# Nanobody variants against a Burkholderia toxin

The target is a toxin from Burkholderia.

Target sequence: MPAKVRVVRLTPLAETDLEEIWLYTFETWSIEQAERYVGELTAAFERLARGEWVGRPSRARDGYLRCLVGSHVVFFRETAHTLDVIRVLHQRMDVDRYL

Starting nanobody, numbered sequentially rather than by an antibody scheme: EVQLVESGGGLVQPGGSLTLSCAASGSTSRIRFTAWYRQAPGKKRELVAAISRGGSTAYMDSVKGRFTISRDNAKNSVYLQMNSLRAEDTAVYYCAAAIFRIGFSIVKYWGQGTLVTVSS

Structure prediction before any mutation:
């Protein structure tokens, strides 16, 4: 069977997470690294949506999945038709405080 | 679509100040961050400062403490306050607005540029 194609959607908080990651990476490293790293995160969303990558269950909340990408964990949900990115948090963040 | 119009460029002496303005129109609610770039003759265009939708800011090292980026949401405008100007700040300054698109590519819209010349 071909991989199921879901539409990627981001919550407003996930969009803000990506903006902050971009700004931090730009200020710490470079614009080239900011573009590359945010591109790596968004490419991961597409791989998850196509079923090429499979998330692990997240203990933070029933029904949430997680996937490590670089230094961040993508928290998401799946429906038959969508991949909903809930948050993109640094791997050392306390998920209970931020989810 | 987003349209950006820059203004405020000009000739200024070293140590002087200028304020650049970037007025946005069109689909401005989708803008995620707005940035100022500059390009000096013979050099690559470089990012100077950026401001996110939430108000977080970032600066290149050489302008920290001298330049301030700010936003007025009621006017759909972003400003660059440039103080303590130096000859090396001479460049064409461009405003850019970034939108996350379906498929998550970042699409940037550019203004026409405004020339800043710092010369005695």
């Amino acid at each position: 069977m071909p991989a199921k194609v879901r539409v990627v959607r981001l919550t407003p908080l996930a969009e803000t997470d990506l903006e902050e990651i971009w700004l931090y990476t730009f200020e710490t490293w470079s614009i080239e690294q900011a573009e590359r790293y945010v591109g790596e995160l968004t490419a991961a969303f597409e791989r998850l949506a196509r079923g090429e990558w499979v998330g692990r269950p997240s203990r933070a909340r029933d029904g949430y999945l997680r996937c490590l990408v670089g230094s961040h964990v993508v928290f998401f949900r799946e429906t038959a038709h969508t991949l909903d990115v809930i948050r993109v948090l640094h791997q050392r963040m306390d998920v209970d405080r931020y989810l | 679509e987003v349209q950006l119009v820059e203004s405020g460029g000009g000739l200024v002496q070293p140590g002087g100040s200028l304020t650049l303005s970037c007025a946005a129109s069109g689909s401005t609610s989708r803008i995620r961050f707005t940035a100022w770039y500059r390009q000096a003759p013979g050099k690559k265009r470089e990012l100077v400062a950026a401001i996110s939708r939430g108000g977080s800011t970032a600066y290149m090292d050489s302008v920290k403490g001298r330049f301030t980026i700010s936003r007025d949401n009621a006017k759909n405008s972003v400003y660059l306050q440039m103080n303590s100007l130096r000859a090396e700040d001479t460049a064409v300054y461009y405003c850019a607005a970034a939108i996350f698109r379906i498929g998550f590519s970042i699409v940037k819209y550019w203004g026409q540029g405004t020339l800043v010349t710092v010369s005695s």

All structures and effects come from computational prediction, with nothing measured in a laboratory.

## Trial 1: S52Y+G103R+F104Y

The starting nanobody is the first template, the design to which changes are made. Its CDR2 residue S52 grazes target E19, E20 and L23, while in CDR3, G103 brushes target E46 and F104 brushes target T42. The changes are expected to reduce affinity sharply. No reliable pose emerges, possibly because the larger side chains crowd the interface.

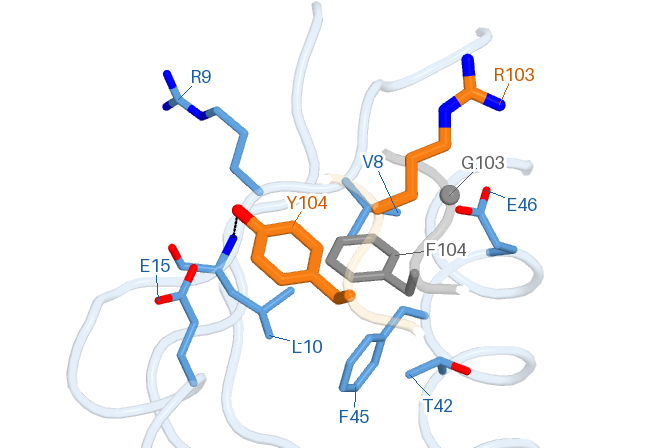
F104Y and G103R (old side chains gray, new orange) with target V8, R9, L10, E15, T42, F45 and E46 (blue). Only one of the repeated predictions is pictured each time, with dashes for its possible hydrogen bonds; a bond that most other predictions lack is treated as absent in the text.

## Trial 2: G54M+T57M

In CDR2, G54 lightly touches target E19, and T57 target E27. Two methionines here are expected to reduce affinity. The complex cannot be modelled with confidence, leaving the cause open.

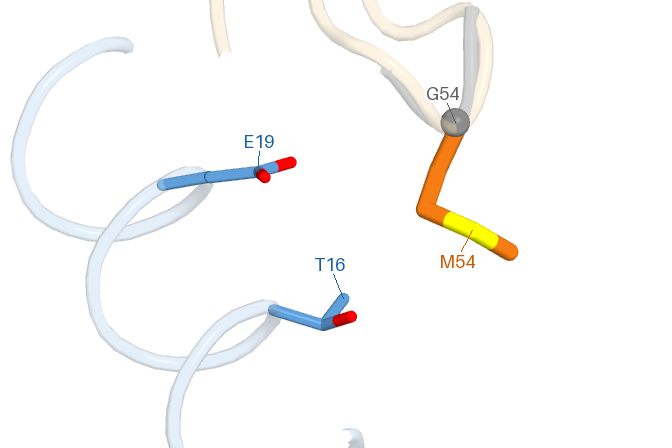
G54M with target T16 and E19.

## Trial 3: F33A+Y59H+F104L

CDR1 residue F33 rests on target W22, binder Y59 makes a backbone hydrogen bond to target E27, and binder F104 skims target T42. A large reduction in affinity is expected. The pose is uncertain, though alanine plausibly leaves W22 poorly covered.

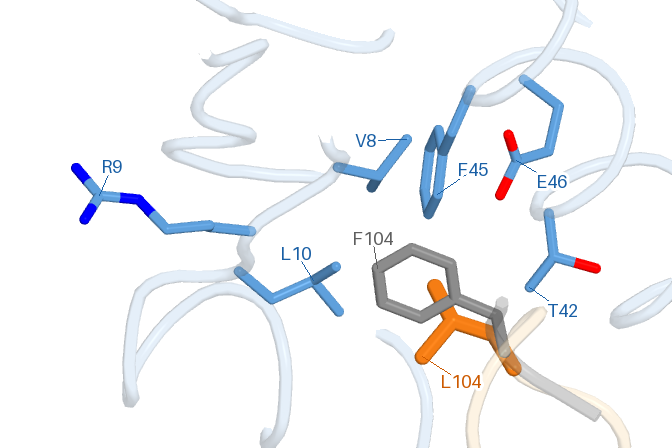
F104L with target V8, R9, L10, T42, F45 and E46.

## Trial 4: Y59F+F104I

Binder Y59 bonds to target E27, and binder F104 only brushes target T42. Affinity is expected to stay about level, and the template is kept. F59 retains the backbone bond, suggesting that the hydroxyl is dispensable, and I104 remains peripheral.

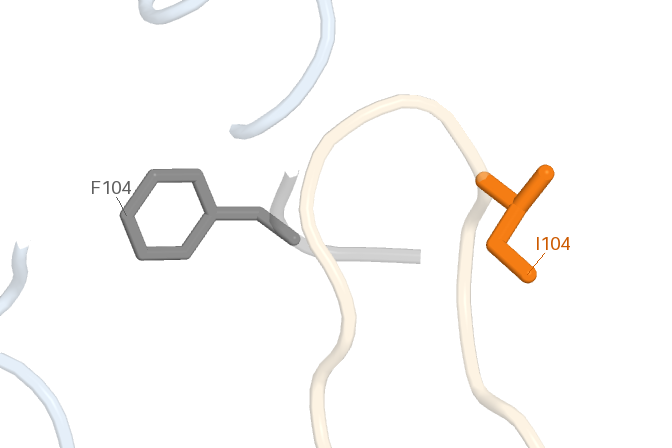
F104I, with the old binder overlaid on the new pose and no target residue near enough to draw.

## Trial 5: A50S+S56A

In CDR2, A50 grazes target W22 and L23, and S56 hydrogen-bonds to target E20. This pair is expected to reduce affinity. No dependable pose results, but removing a bonding hydroxyl or adding one beside hydrophobic residues could each be costly.

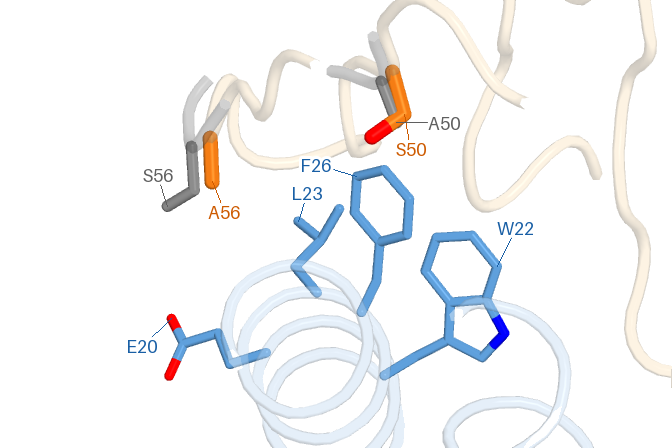
A50S and S56A with target E20, W22, L23 and F26.

## Trial 6: A50G+F104E

Both binder residues make marginal contacts, A50 with target W22 and L23, and F104 with target T42. Predicted affinity falls. Without a trustworthy pose, the contacts offer no explanation.

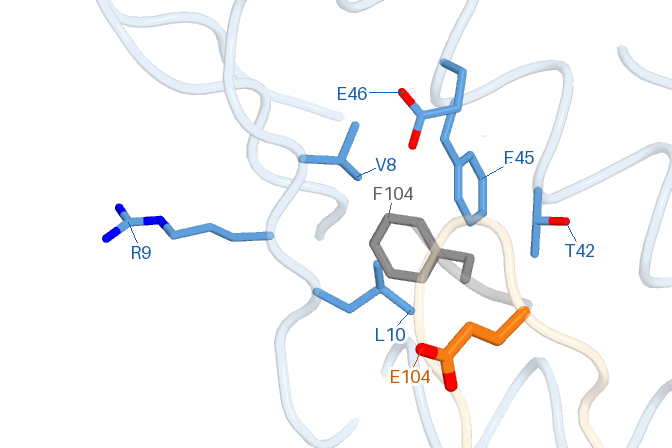
F104E overlaid on the template's pose, with target V8, R9, L10, T42, F45 and E46.

## Trial 7: F33I+S105G

Binder F33 lies against target W22, while S105 in CDR3 has no stable contact. The pair is expected to enhance affinity greatly, and the variant becomes the template.

I33 packs against target E19, W22 and L23, and G105 skims target G39 and T42. Binder A50 and F100 now meet W22 and binder I102 meets T42, although framework Y37 leaves target I31. A compact branched side chain and a more flexible loop may let the surfaces settle closer, but their contributions cannot be separated.

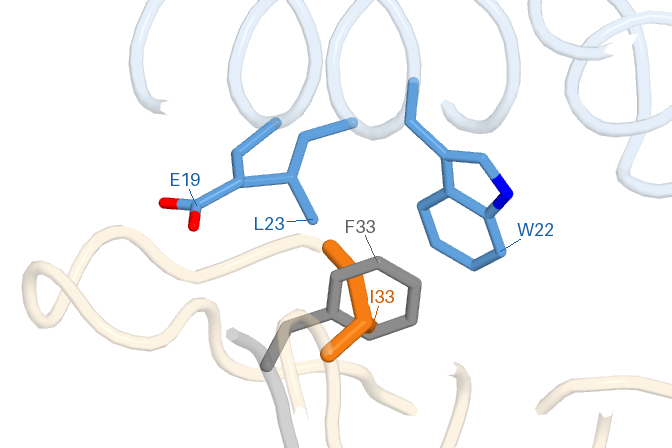
F33I with target E19, W22 and L23.

## Trial 8: S56Y+I106N

Binder S56 bonds to target E20, and I106 in CDR3 sits against target E35 and V38. Reduced affinity is expected. Y56 lies along target E20, L23 and Y24 without the hydrogen bond, N106 holds no lasting contact, and binder I33 and A50 lose their packing on target W22. Polar asparagine probably suits the surface around V38 poorly.

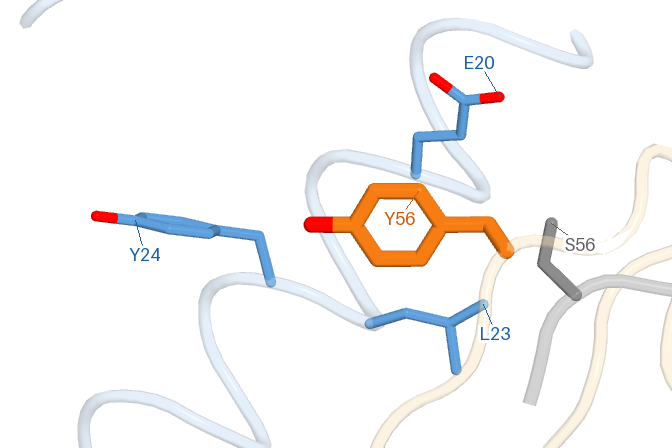
S56Y with target E20, L23 and Y24.

## Trial 9: A50G+R101E+I106V

Binder A50 rests on target W22, while in CDR3, R101 grazes target T42 and I106 covers target E35 and V38. The combination is expected to enhance affinity and is carried forward.

V106 keeps both contacts, E101 still grazes T42, and G50 only brushes target L23. Binder I102 loses target F45, so the contacts do not account for the gain.

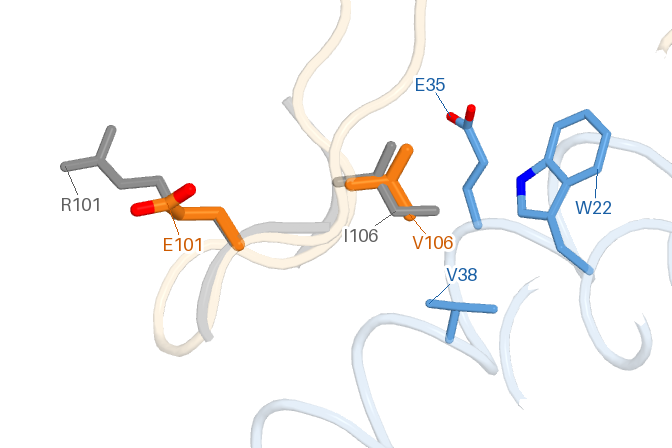
I106V and R101E with target W22, E35 and V38.

## Trial 10: T57F+G103R

Binder T57 lightly contacts target L23 and E27, as binder G103 does target T42 and E46. These changes are expected to reduce affinity. R103 forms a salt bridge with E46, and F57 merely skims L23. The bridge may not repay the loss of glycine's flexibility.

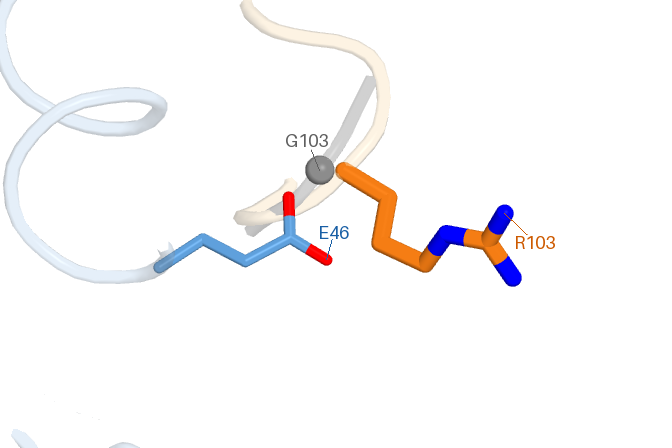
G103R with target E46.

## Trial 11: R32E+S56A+T57L

R32 in CDR1 forms salt bridges with target E15 and E19. Binder S56 bonds to target E20, and binder T57 grazes target L23 and E27. The expected effect is lower affinity.

E32 puts negative charge beside E15 and E19, although binder R53 takes over the bridges. A56 loses the hydrogen bond, and L57 stays marginal. Repulsion and the missing bond are both plausible causes.

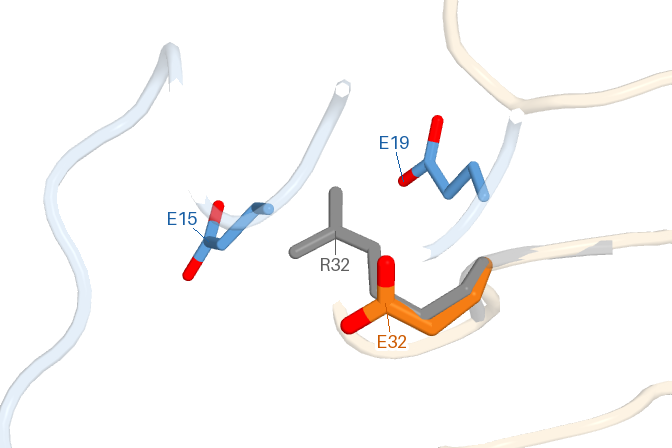
R32E with target E15 and E19.

## Trial 12: G50A+F104V

Binder G50 just reaches target L23, and binder F104 has no persistent contact. Enhanced affinity is expected, making this the new template. The restored A50 methyl group packs against target W22, binder G54 gains a backbone hydrogen bond to target E19, and binder I102 regains target F45. Since V104 also lacks a stable contact, alanine is the likelier contributor, though it is not tested alone.

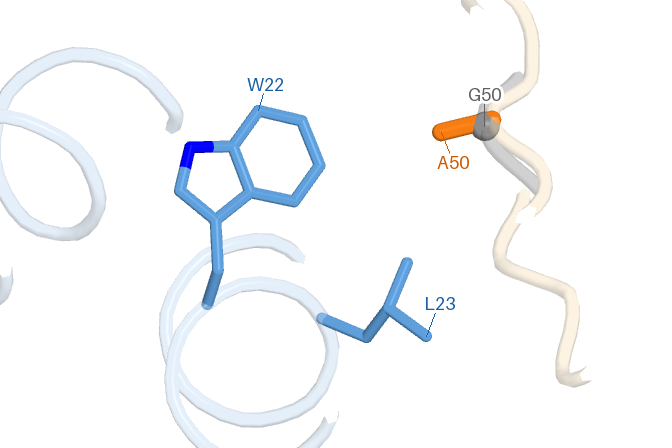
G50A with target W22 and L23.

## Trial 13: I102L+V106R

In CDR3, I102 fits against target V8, T42 and F45, and V106 against target E35 and V38. The pair is expected to reduce affinity greatly. L102 keeps only V8 and R106 only E35, while binder R32, A50 and G54 also lose interactions. Both sites may prefer compact, beta-branched hydrophobic residues.

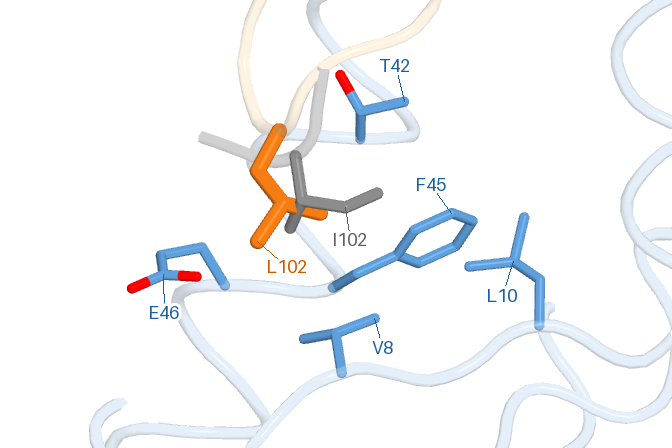
I102L with target V8, L10, T42, F45 and E46.

## Trial 14: A58Y+G103D+G105A

A58 in CDR2 nestles among target L23, F26 and E27. Binder G103 skims target T42 and E46, and binder G105 target G39 and T42. Predicted affinity drops steeply.

The pose shifts, with D103 and A105 making backbone hydrogen bonds to target T42 and W22, respectively. Y58 loses L23, and framework L47 loses target W22 and I31. Added bulk probably displaces the binder.

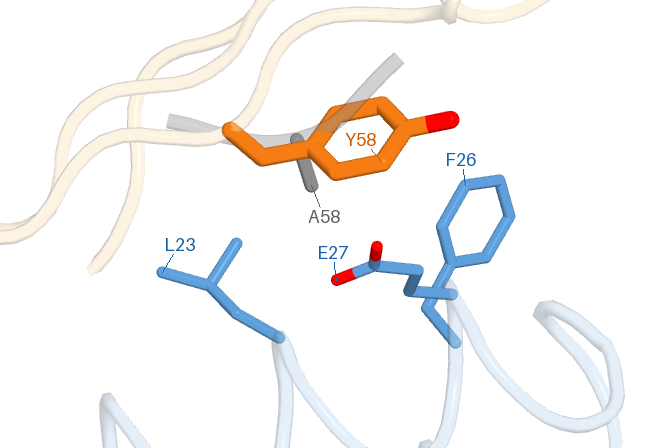
A58Y with target L23, F26 and E27.

## Trial 15: G54P+T57N+G105N

Binder G54 has a backbone bond to target E19. Binder T57 brushes target L23 and E27, and binder G105 target G39 and T42. The changes are expected to reduce affinity severely. P54 loses the bond, N57 stays marginal and N105 disengages, although binder V104 gains a backbone bond to T42. Proline lacks an amide hydrogen, and replacing both glycines may strain the loops.

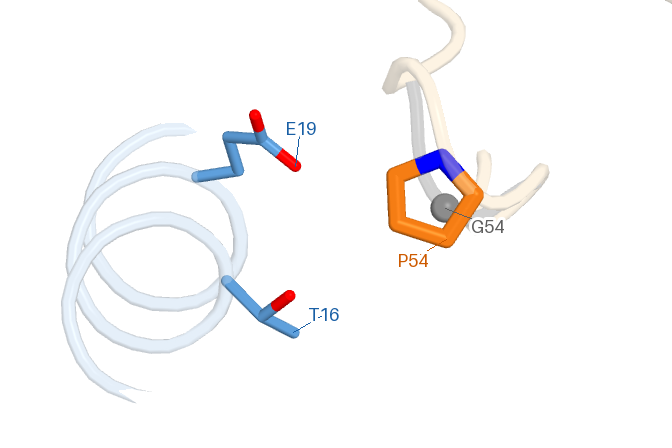
G54P with target T16 and E19.

## Trial 16: A58K+Y59H

Binder A58 contacts target L23, F26 and E27, and binder Y59 bonds to E27. A reduction in affinity is expected. K58 keeps the packing and adds a salt bridge to E27, but H59 loses the backbone bond and binder L47 leaves target W22. These losses apparently outweigh the new charge pair.

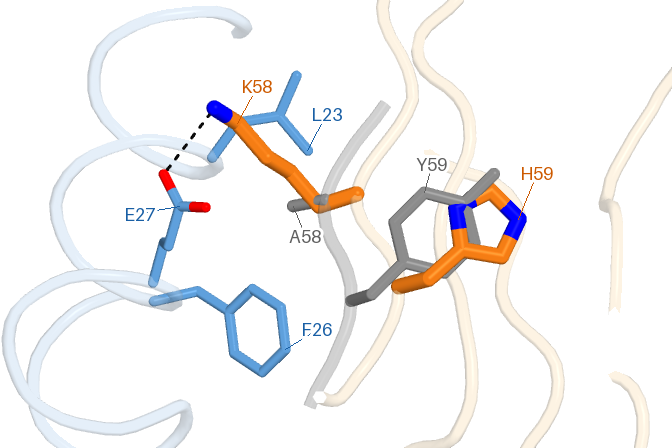
A58K and Y59H with target L23, F26 and E27.

## Trial 17: A50R+G54D+S56V

In CDR2, A50 rests on target W22, while G54 and S56 bond to target E19 and E20, respectively. This set is expected to reduce affinity sharply. No credible pose is found. Arginine may be too large, aspartate may repel E19, and valine has no hydroxyl for E20.

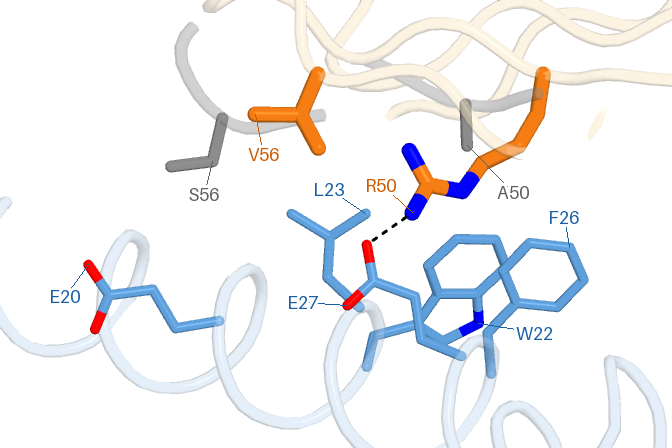
A50R and S56V with target E20, W22, L23, F26 and E27.

## Trial 18: S56R+G103H+V106K

Binder S56 bonds to target E20. In CDR3, G103 grazes target T42 and E46, and V106 covers target E35 and V38. Much lower affinity is expected. R56 lies on target L23, H103 has no stable partner, and K106 scarcely reaches E35. None forms a salt bridge, suggesting that positive charge cannot replace fit on this acidic surface.

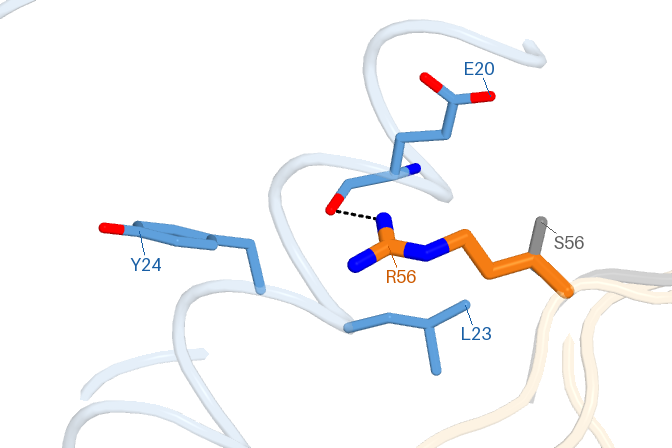
S56R with target E20, L23 and Y24.

## Trial 19: R32N+V106I

Binder R32 pairs with target E15 and E19, and binder V106 meets target E35 and V38. Expected affinity is essentially unchanged, so the template stays. N32 hydrogen-bonds to E19, I106 preserves the packing, and binder R53 bridges to E15 and E19, probably compensating for the lost arginine.

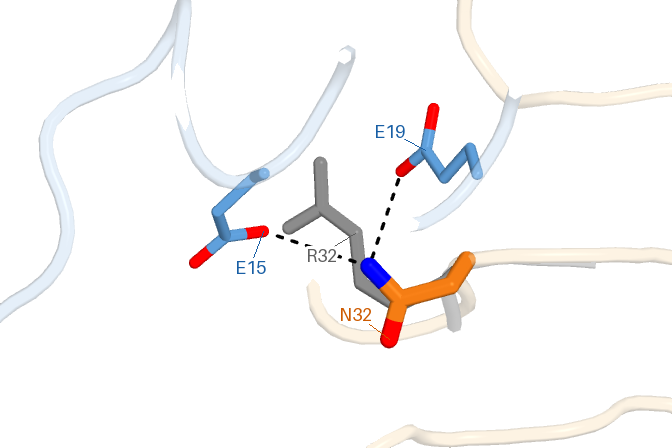
R32N with target E15 and E19.

## Best design and what the target favors

The best design comes from trial 12. It carries F33I+R101E+F104V+S105G+I106V, a combination expected to enhance affinity greatly over the start.

Final sequence: EVQLVESGGGLVQPGGSLTLSCAASGSTSRIRITAWYRQAPGKKRELVAAISRGGSTAYMDSVKGRFTISRDNAKNSVYLQMNSLRAEDTAVYYCAAAIFEIGVGVVKYWGQGTLVTVSS

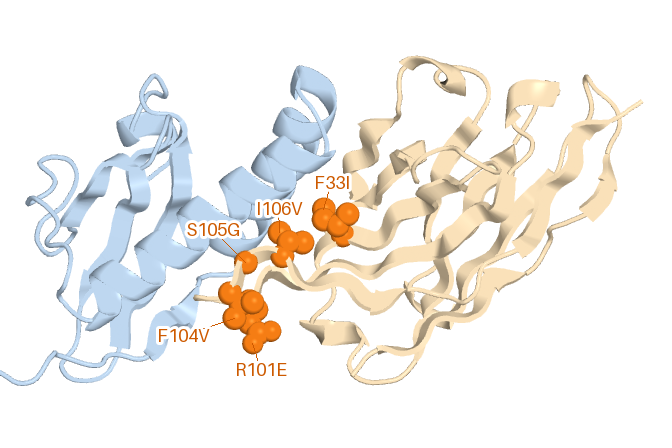
The final complex, with the target pale blue, the binder pale orange and side chains that differ from the start as orange spheres.

The predictions favor close hydrophobic packing around target W22, L23 and F26, supplied by binder I33, L47 and F100 and the small A50 and A58. In CDR3, they favor isoleucine at 102 against target V8, T42 and F45, and valine or isoleucine at 106 against target E35 and V38.

The target's glutamates take well-placed polar partners from the binder: arginine at 32 or 53 for E15 and E19, S56 for E20, and K108 for E35. Backbone bonds link binder G54 to E19 and tyrosine or phenylalanine at 59 to target E27.

Although the changes are only tested in combination, the predictions argue against bulk at binder positions 50 and 58, negative charge at 32 or 54, polar or charged residues at 106, and replacing S56 or the glycines at 54, 103 and 105.